Nanobody design against a bacterial flavin reductase

Target, flavin reductase: MKRTPITFSQLKAQPFEIFNTGWFILSAGDFAKGEYNGMTISWGSFGTLWGKPFAMVVVRPQRHTLPFLDNGDSFTLSAFGPEHKDALKFFGSKSGAQFDKFKETGLIAEAAQSVAAPAIAEAELVIECRKTYADWMKPECFIDTKAIADWYPAKDFHKIVFGEVTAVSAVEKYWK

Starting nanobody, numbered sequentially along the chain: EVQLVESGGGLVQAGGSLRLSCVASGIEIALNFLAWYRQPPGNERDWVATIYDDITVYADSVKGRFTVSRDNAKNTLYLQMNSLEPEDTATYYCWDANNRIWGQGTLVTVSS

A model of the two together, with the target as the first chain:
């Protein structure tokens, strides 16, 4: 089933399930220039900030996608049906420094509706974001310090990146 | 049943090598935050190495000697330990942070 443009207020998704179980590919860079990268993520959030719909993602300093996210003004989040789970595993476990992940998985990068970062043709849901705020998680800001021991033994704290949602496209199950 | 099972421990001479395996069943570990910890006799568990996504990170005490890797087809986490020292003697455990489960441990003894 092909995605159609929808408004953000039409979007129906269970955020805990779609992130943690469904996963997204986070894509960044500039599709028109052929300078882009993507990685599978299972952590993030949606909501309202500064009166606008937002998405928030977190990226560790070592990820090859991070320079593309830092140098560009945008990112996209793409969700998929279960038939693409192996492709998502590849995007999550292999480095874009060593692999052309789109070529290796057969997923097709394409122009997004509203931002320079690519969308993915096979996605059931694409959320397009313009970056609005980014900062590193700081160890002194952790209230639950057990999280540092559990997730950051190497002190590789995530970068937090917020983006205003500028376009959404989805198959019917995400808006009906 | 969800479990992690370590194997490959044993007695080895200083300077030697061992390869530990951690096989997961009942869960998929492909994108999980997976780690090796070790517990020296009479001490707390110490972090050794972590693999997640395409990233590997190591404790300073093992950097350059140990390599963590993952085989998603076999649902298995590995720890290659080279240039072993008596101070590496410990029970080694694998840890899956996403599912919050430990393996049972495998004993490594490094003799001088």
């Amino acid at each position: 089933m092909k995605r159609t443009p929808i408004t953000f207020s039409q979007l129906k998704a269970q955020p805990f399930e779609i992130f943690n179980t469904g996963w997204f590919i986070l894509s960044a860079g500039d599709f028109a220039k052929g300078e882009y990268n993507g990685m599978t993520i299972s952590w993030g959030s949606f909501g309202t900030l500064w009166g606008k719909p937002f998405a928030m993602v977190v990226v560790r300093p070592q990820r090859h996608t991070l320079p593309f996210l830092d140098n560009g003004d945008s990112f996209t989040l793409s969700a998929f049906g279960p038939e693409h789970k192996d492709a998502l595993k590849f995007f999550g476990s292999k480095s874009g420094a060593q692999f052309d992940k789109f070529k290796e998985t057969g997923l097709i990068a394409e122009a997004a509706q509203s931002v320079a970062a690519p969308a993915i043709a096979e996605a059931e849901l694409v959320i397009e974001c313009r970056k609005t705020y980014a900062d590193w998680m700081k160890p002194e800001c952790f209230i639950d310090t057990k999280a540092i021991a559990d997730w950051y033994p190497a002190k590789d704290f995530h970068k937090i990146v917020f983006g205003e949602v500028t376009a959404v496209s989805a198959v019917e199950k995400y808006w009906k | 049943e969800v479990q992690l099972v370590e194997s490959g421990g044993g007695l080895v001479q200083a300077g030697g090598s061992l390869r530990l395996s951690c096989v997961a069943s009942g869960i998929e570990i492909a994108l999980n935050f997976l780690a090796w910890y070790r517990q020296p006799p009479g001490n707390e568990r110490d972090w050794v190495a972590t693999i997640y996504d395409d990233i590997t990170v190591y404790a300073d005490s093992v950097k350059g000697r140990f390599t963590v890797s993952r085989d998603n087809a076999k649902n298995t986490l590995y720890l290659q330990m080279n240039s072993l020292e008596p101070e590496d003697t410990a029970t080694y455990y694998c840890w899956d942070a996403n599912n919050r489960i430990w393996g049972q441990g495998t004993l490594v003894t490094v003799s001088s």

Nothing was tested in the lab; all structures and effects on binding are model predictions.

The first variant, F33→P + D53→G, came out ahead of the starting nanobody in the prediction. In CDR1, F33 had packed against the target's R60, W151 and P153, and proline kept only W151. In CDR2, glycine gave up a salt bridge to target R63 and just grazed R63, G92 and S93. Binder E28 and L31 gained packing, so the loops may have settled differently. Both substitutions entered the running best.

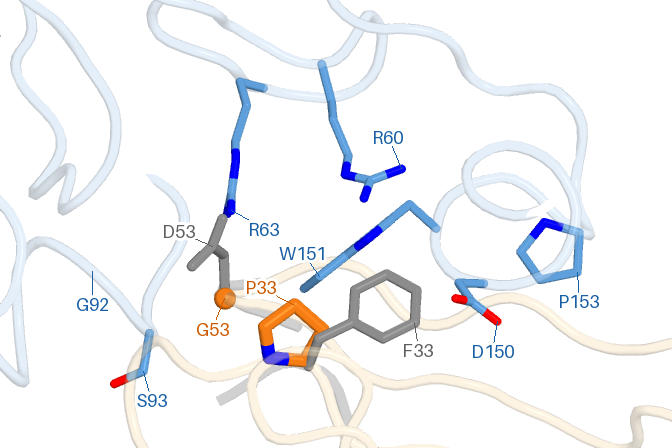
F33→P + D53→G near target R60, R63 and W151, with old side chains gray, new ones orange and target residues blue. These views use one predicted model apiece and draw its polar contacts as dashes; the description keeps to bonds found in a majority of the models.

D54→Q + V57→Y, both in CDR2, was expected to be a much weaker binder and was dropped. D54 had formed a salt bridge to target R63, packed on K94 and S95, and hydrogen-bonded to S95, while V57 had rested on A154. The variant could not be placed reliably, leaving lost charge and added bulk as possible causes.

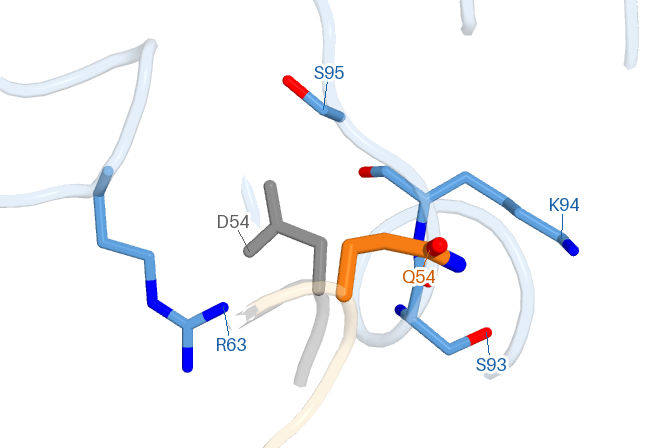
D54→Q laid onto the earlier design's pose, beside target R63, K94 and S95.

G53→L + R100→K fell behind the running best in the prediction and was not kept. Leucine packed on target R63 and G92, but binder L31 lost target I41. In CDR3, lysine preserved the arginine's salt bridge to target D150 and its proximity to the like-charged K146. Crowding at position 53 is plausible, though unproven.

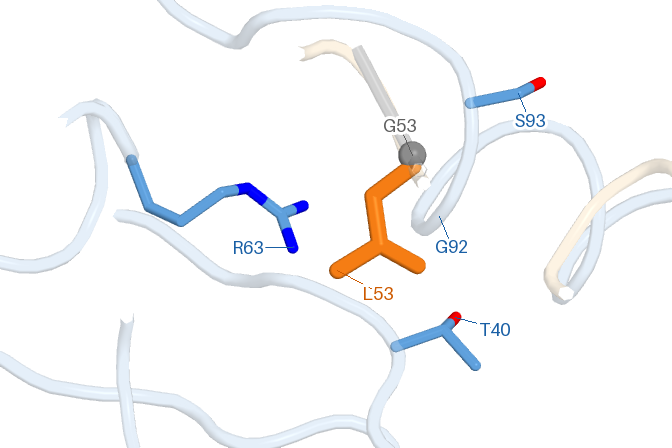
G53→L beside target R63, G92 and S93.

With E28→Q + A97→D, predicted binding was far weaker, and the running best stood. E28 in CDR1 had packed on target W23 and K89 and formed a salt bridge with the lysine. A97 in CDR3 had lain against target D150 and W151. No dependable pose emerged, but removing a charge pair and placing one acid beside another could each have hurt.

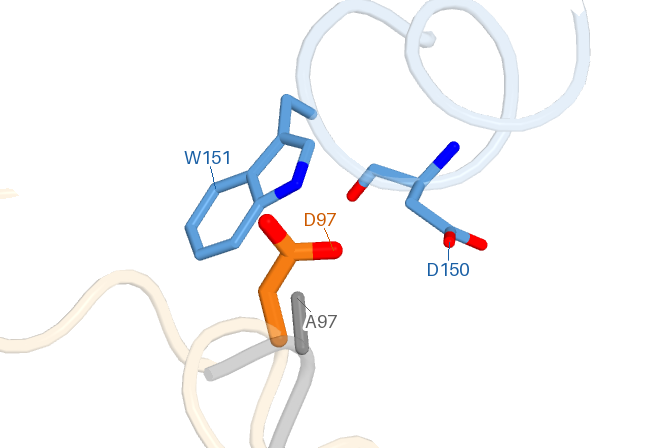
A97→D laid onto the earlier design's pose, next to target D150 and W151.

Y52→E + N98→Q was expected to be a stronger binder and became the running best. In CDR2, glutamate kept the tyrosine's packing on target R60 and traded a hydrogen bond to D156 for salt bridges to R60 and R63, plus a backbone hydrogen bond to R63. An acid suits this arginine pair, which may explain the gain. However, position 98 in CDR3 also changed partners, from packing on target W151 to a hydrogen bond with N20.

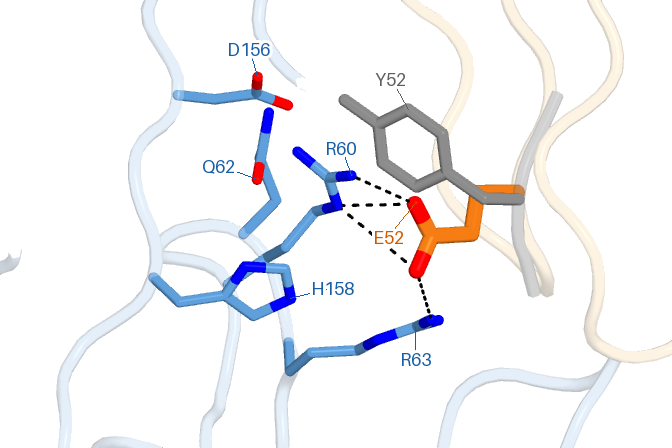
Y52→E among target R60, R63 and D156.

The prediction put T50→L + D54→K far behind, and the pair was discarded. T50 in CDR2 had only brushed target P153. The new pose was too uncertain to read, but lysine at 54 would bring a positive charge toward target R63 and K94, where aspartate had complemented them.

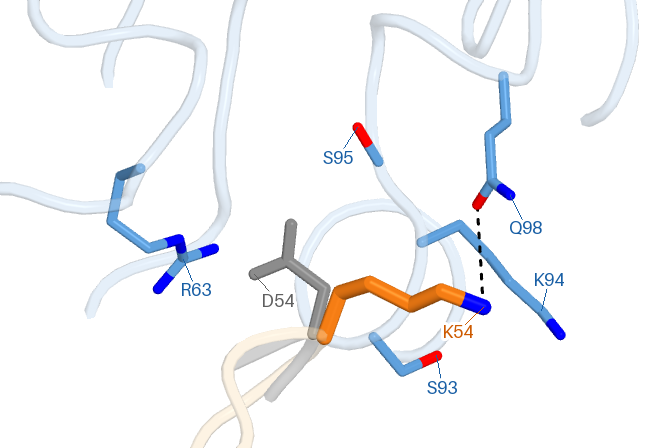
D54→K near target R63, K94 and S95.

P33→F + V57→N came out ahead in the prediction, and both were carried forward. The restored phenylalanine again reached target R60 and P153 as well as W151. Asparagine kept the valine's contact with target A154 and added a hydrogen bond to D156. Either could have helped, and the gain came even though binder E52 lost its bonds to R63.

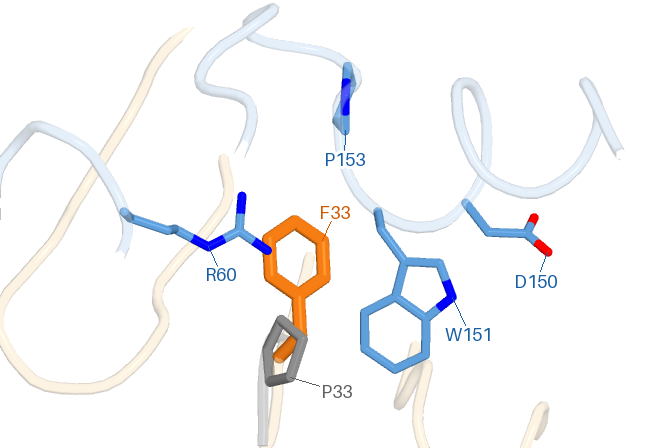
P33→F with target R60, W151 and P153.

F33→I + D54→A was expected to be a weaker binder and was set aside. Isoleucine touched only target W151. Alanine still packed on target K94 and S95 but lost the R63 salt bridge and the S95 hydrogen bond, so the variant gave up both ring packing and polar contacts.

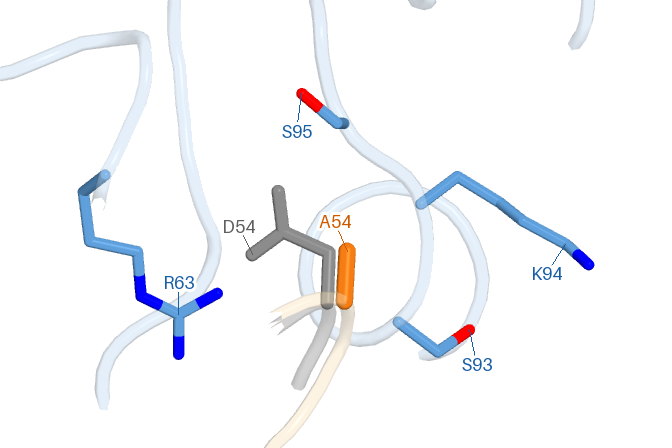
D54→A beside target R63, K94 and S95.

E28→D + F33→Y left the prediction about level, so the running best was unchanged. The shorter acid still paired with target K89. Tyrosine kept the phenylalanine's packing and added a hydrogen bond to the target W151 backbone, with no evident net benefit.

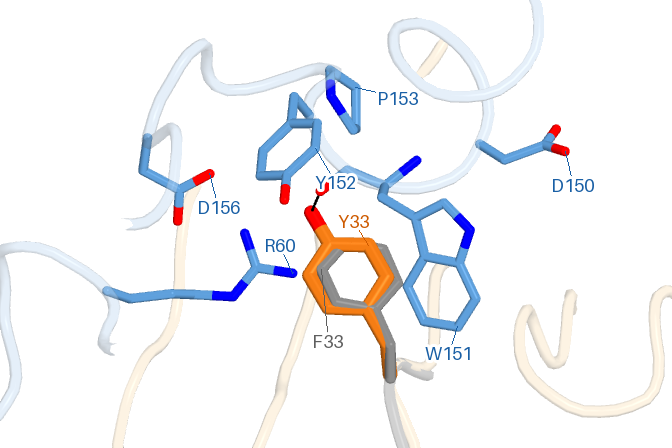
F33→Y among target R60, W151 and P153.

For F33→Q + R100→N, expected binding was much the same, and neither was adopted. Glutamine stayed on target W151 and replaced the ring's other packing with hydrogen bonds to R60 and the D150 backbone. Asparagine lost steady contact with the target, ending both the D150 salt bridge and the closeness to K146. Binder E52 regained its salt bridge to R63, so gains and losses may have cancelled.

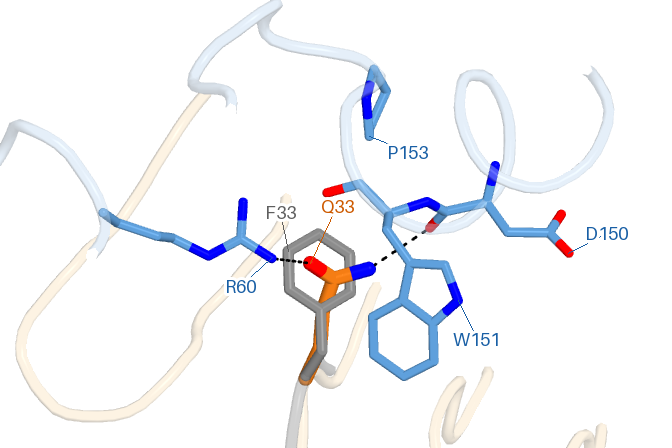
F33→Q near target R60, D150 and W151.

A30→G + Q98→L roughly tied in the prediction and was not kept. Glycine in CDR1 lost the alanine's packing on target K89. Binder Q98 lay against target W151 in the running best, and leucine did likewise, suggesting that this spot accepts polar and nonpolar side chains.

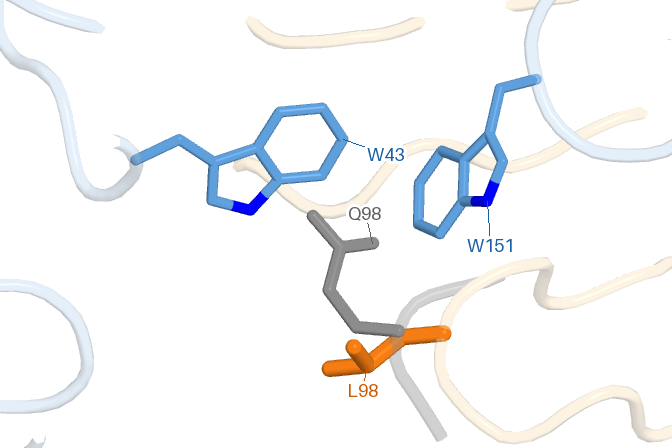
Q98→L beside target W43 and W151.

D54→R + Q98→N came out behind in the prediction and was dropped. Arginine lost the aspartate's contacts with target R63, K94 and S95 and hydrogen-bonded to the target's own Q98 instead. Binder framework residue N72 also lost its hydrogen bond to target S93. Since the new asparagine still packed on W151, the charge reversal was the likelier cause.

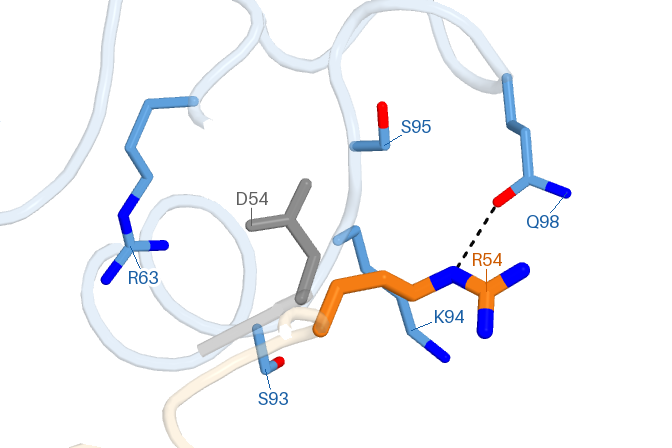
D54→R with target R63, K94, S95 and Q98.

A97→Y + Q98→L was expected to be a far weaker binder, and the running best remained. Both positions still packed on target W151, and tyrosine also reached D150, so the contacts alone do not explain the drop. The same leucine had been tolerated alongside A30→G, which points to the tyrosine, perhaps too bulky for the alanine's place.

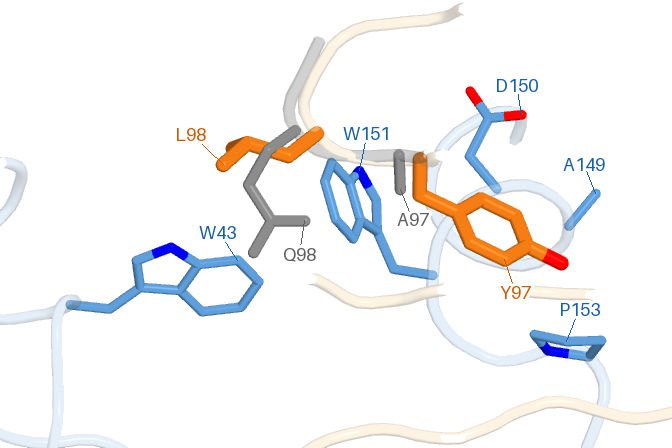
A97→Y + Q98→L near target W43, D150 and W151.

The prediction for F33→L + D54→Y was about even with the running best, which was retained. Leucine kept only target W151. Tyrosine lost the salt bridge but packed on target R63, K94 and S95 and hydrogen-bonded to the H64 backbone. An aromatic ring lying along these basic side chains may have made up for the missing charge.

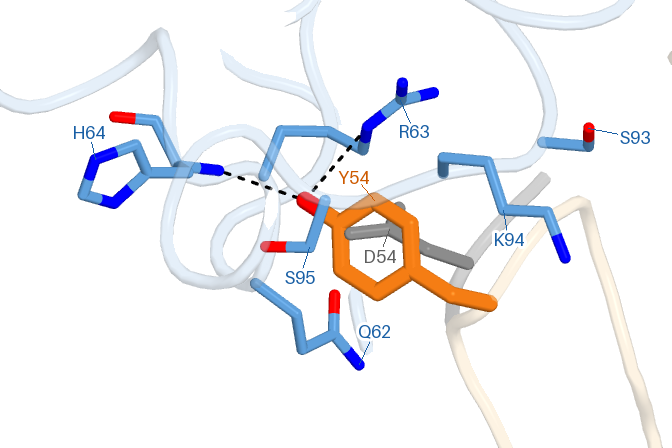
D54→Y among target R63, H64, K94 and S95.

L31→I + F33→M, both in CDR1, made little difference to predicted binding and was not carried forward. Isoleucine covered target W23, T40 and G92 as leucine had. Methionine kept only W151, another sign that the ring's contacts with R60 and P153 were dispensable.

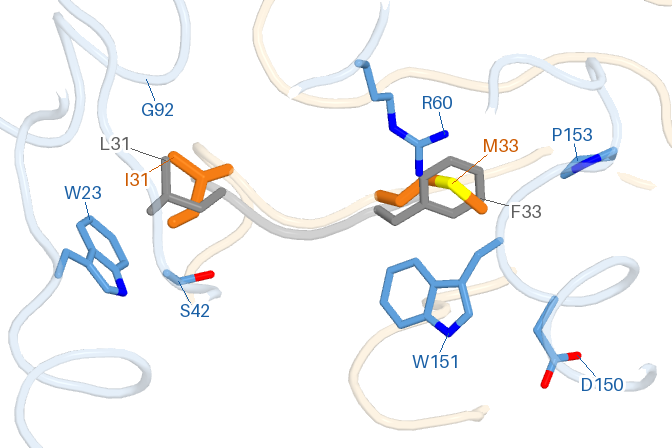
L31→I + F33→M with target W23, R60, G92 and W151.

F33→D + I55→T landed far behind in the prediction and was discarded. Aspartate formed a salt bridge to target R60 but left W151, which every other residue tried at 33 had touched. In CDR2, I55 had packed on target R60, Q62 and R63, whereas threonine reached only Q62. Binder D54 also lost its R63 salt bridge. The new charge pair apparently could not offset these losses.

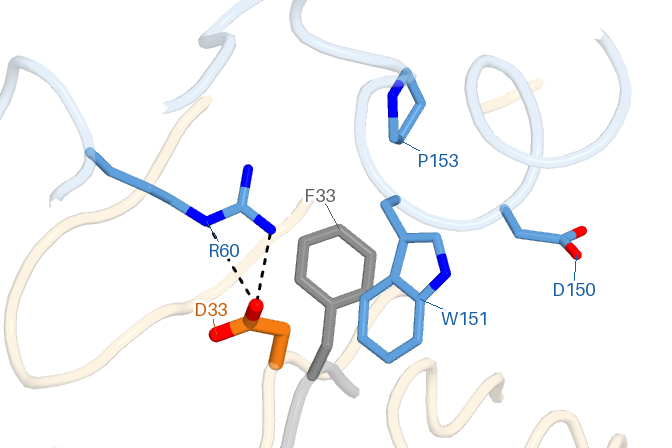
F33→D near target R60, D150 and W151.

The overall best design carried Y52→E + D53→G + V57→N + N98→Q, with position 33 back at phenylalanine. It had a confidently modelled interface and was expected to be a much stronger binder than the start.

Final nanobody: EVQLVESGGGLVQAGGSLRLSCVASGIEIALNFLAWYRQPPGNERDWVATIEGDITNYADSVKGRFTVSRDNAKNTLYLQMNSLEPEDTATYYCWDAQNRIWGQGTLVTVSS

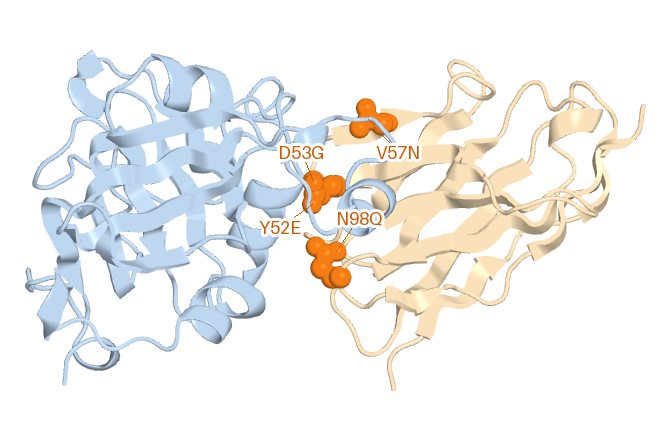
The final complex, with the target pale blue, the binder pale orange and side chains that differ from the start as orange spheres.

Substitutions always came in pairs, so preferences at single positions are inferred. The predictions favored acidic CDR2 residues facing the target's arginines, with binder E52 at R60 and D54 at R63, although tyrosine was tolerated at 54. Around them, the favored arrangement had glycine at 53, hydrophobic I55 along target R60, Q62 and R63, and N57 hydrogen-bonding to target D156. In CDR1, it had an acid at 28 for target K89 and a branched hydrophobic residue at 31 against W23. Target W151 was best covered by a small residue at binder 97 and an uncharged one at 33, with latitude at 98, while framework W47 packed on target P153 and A154 in the final model. On these predictions, the things to avoid are a positive charge at binder 54, bulk or an acid at 97, and trading the packing at 33 and 55 for short polar side chains.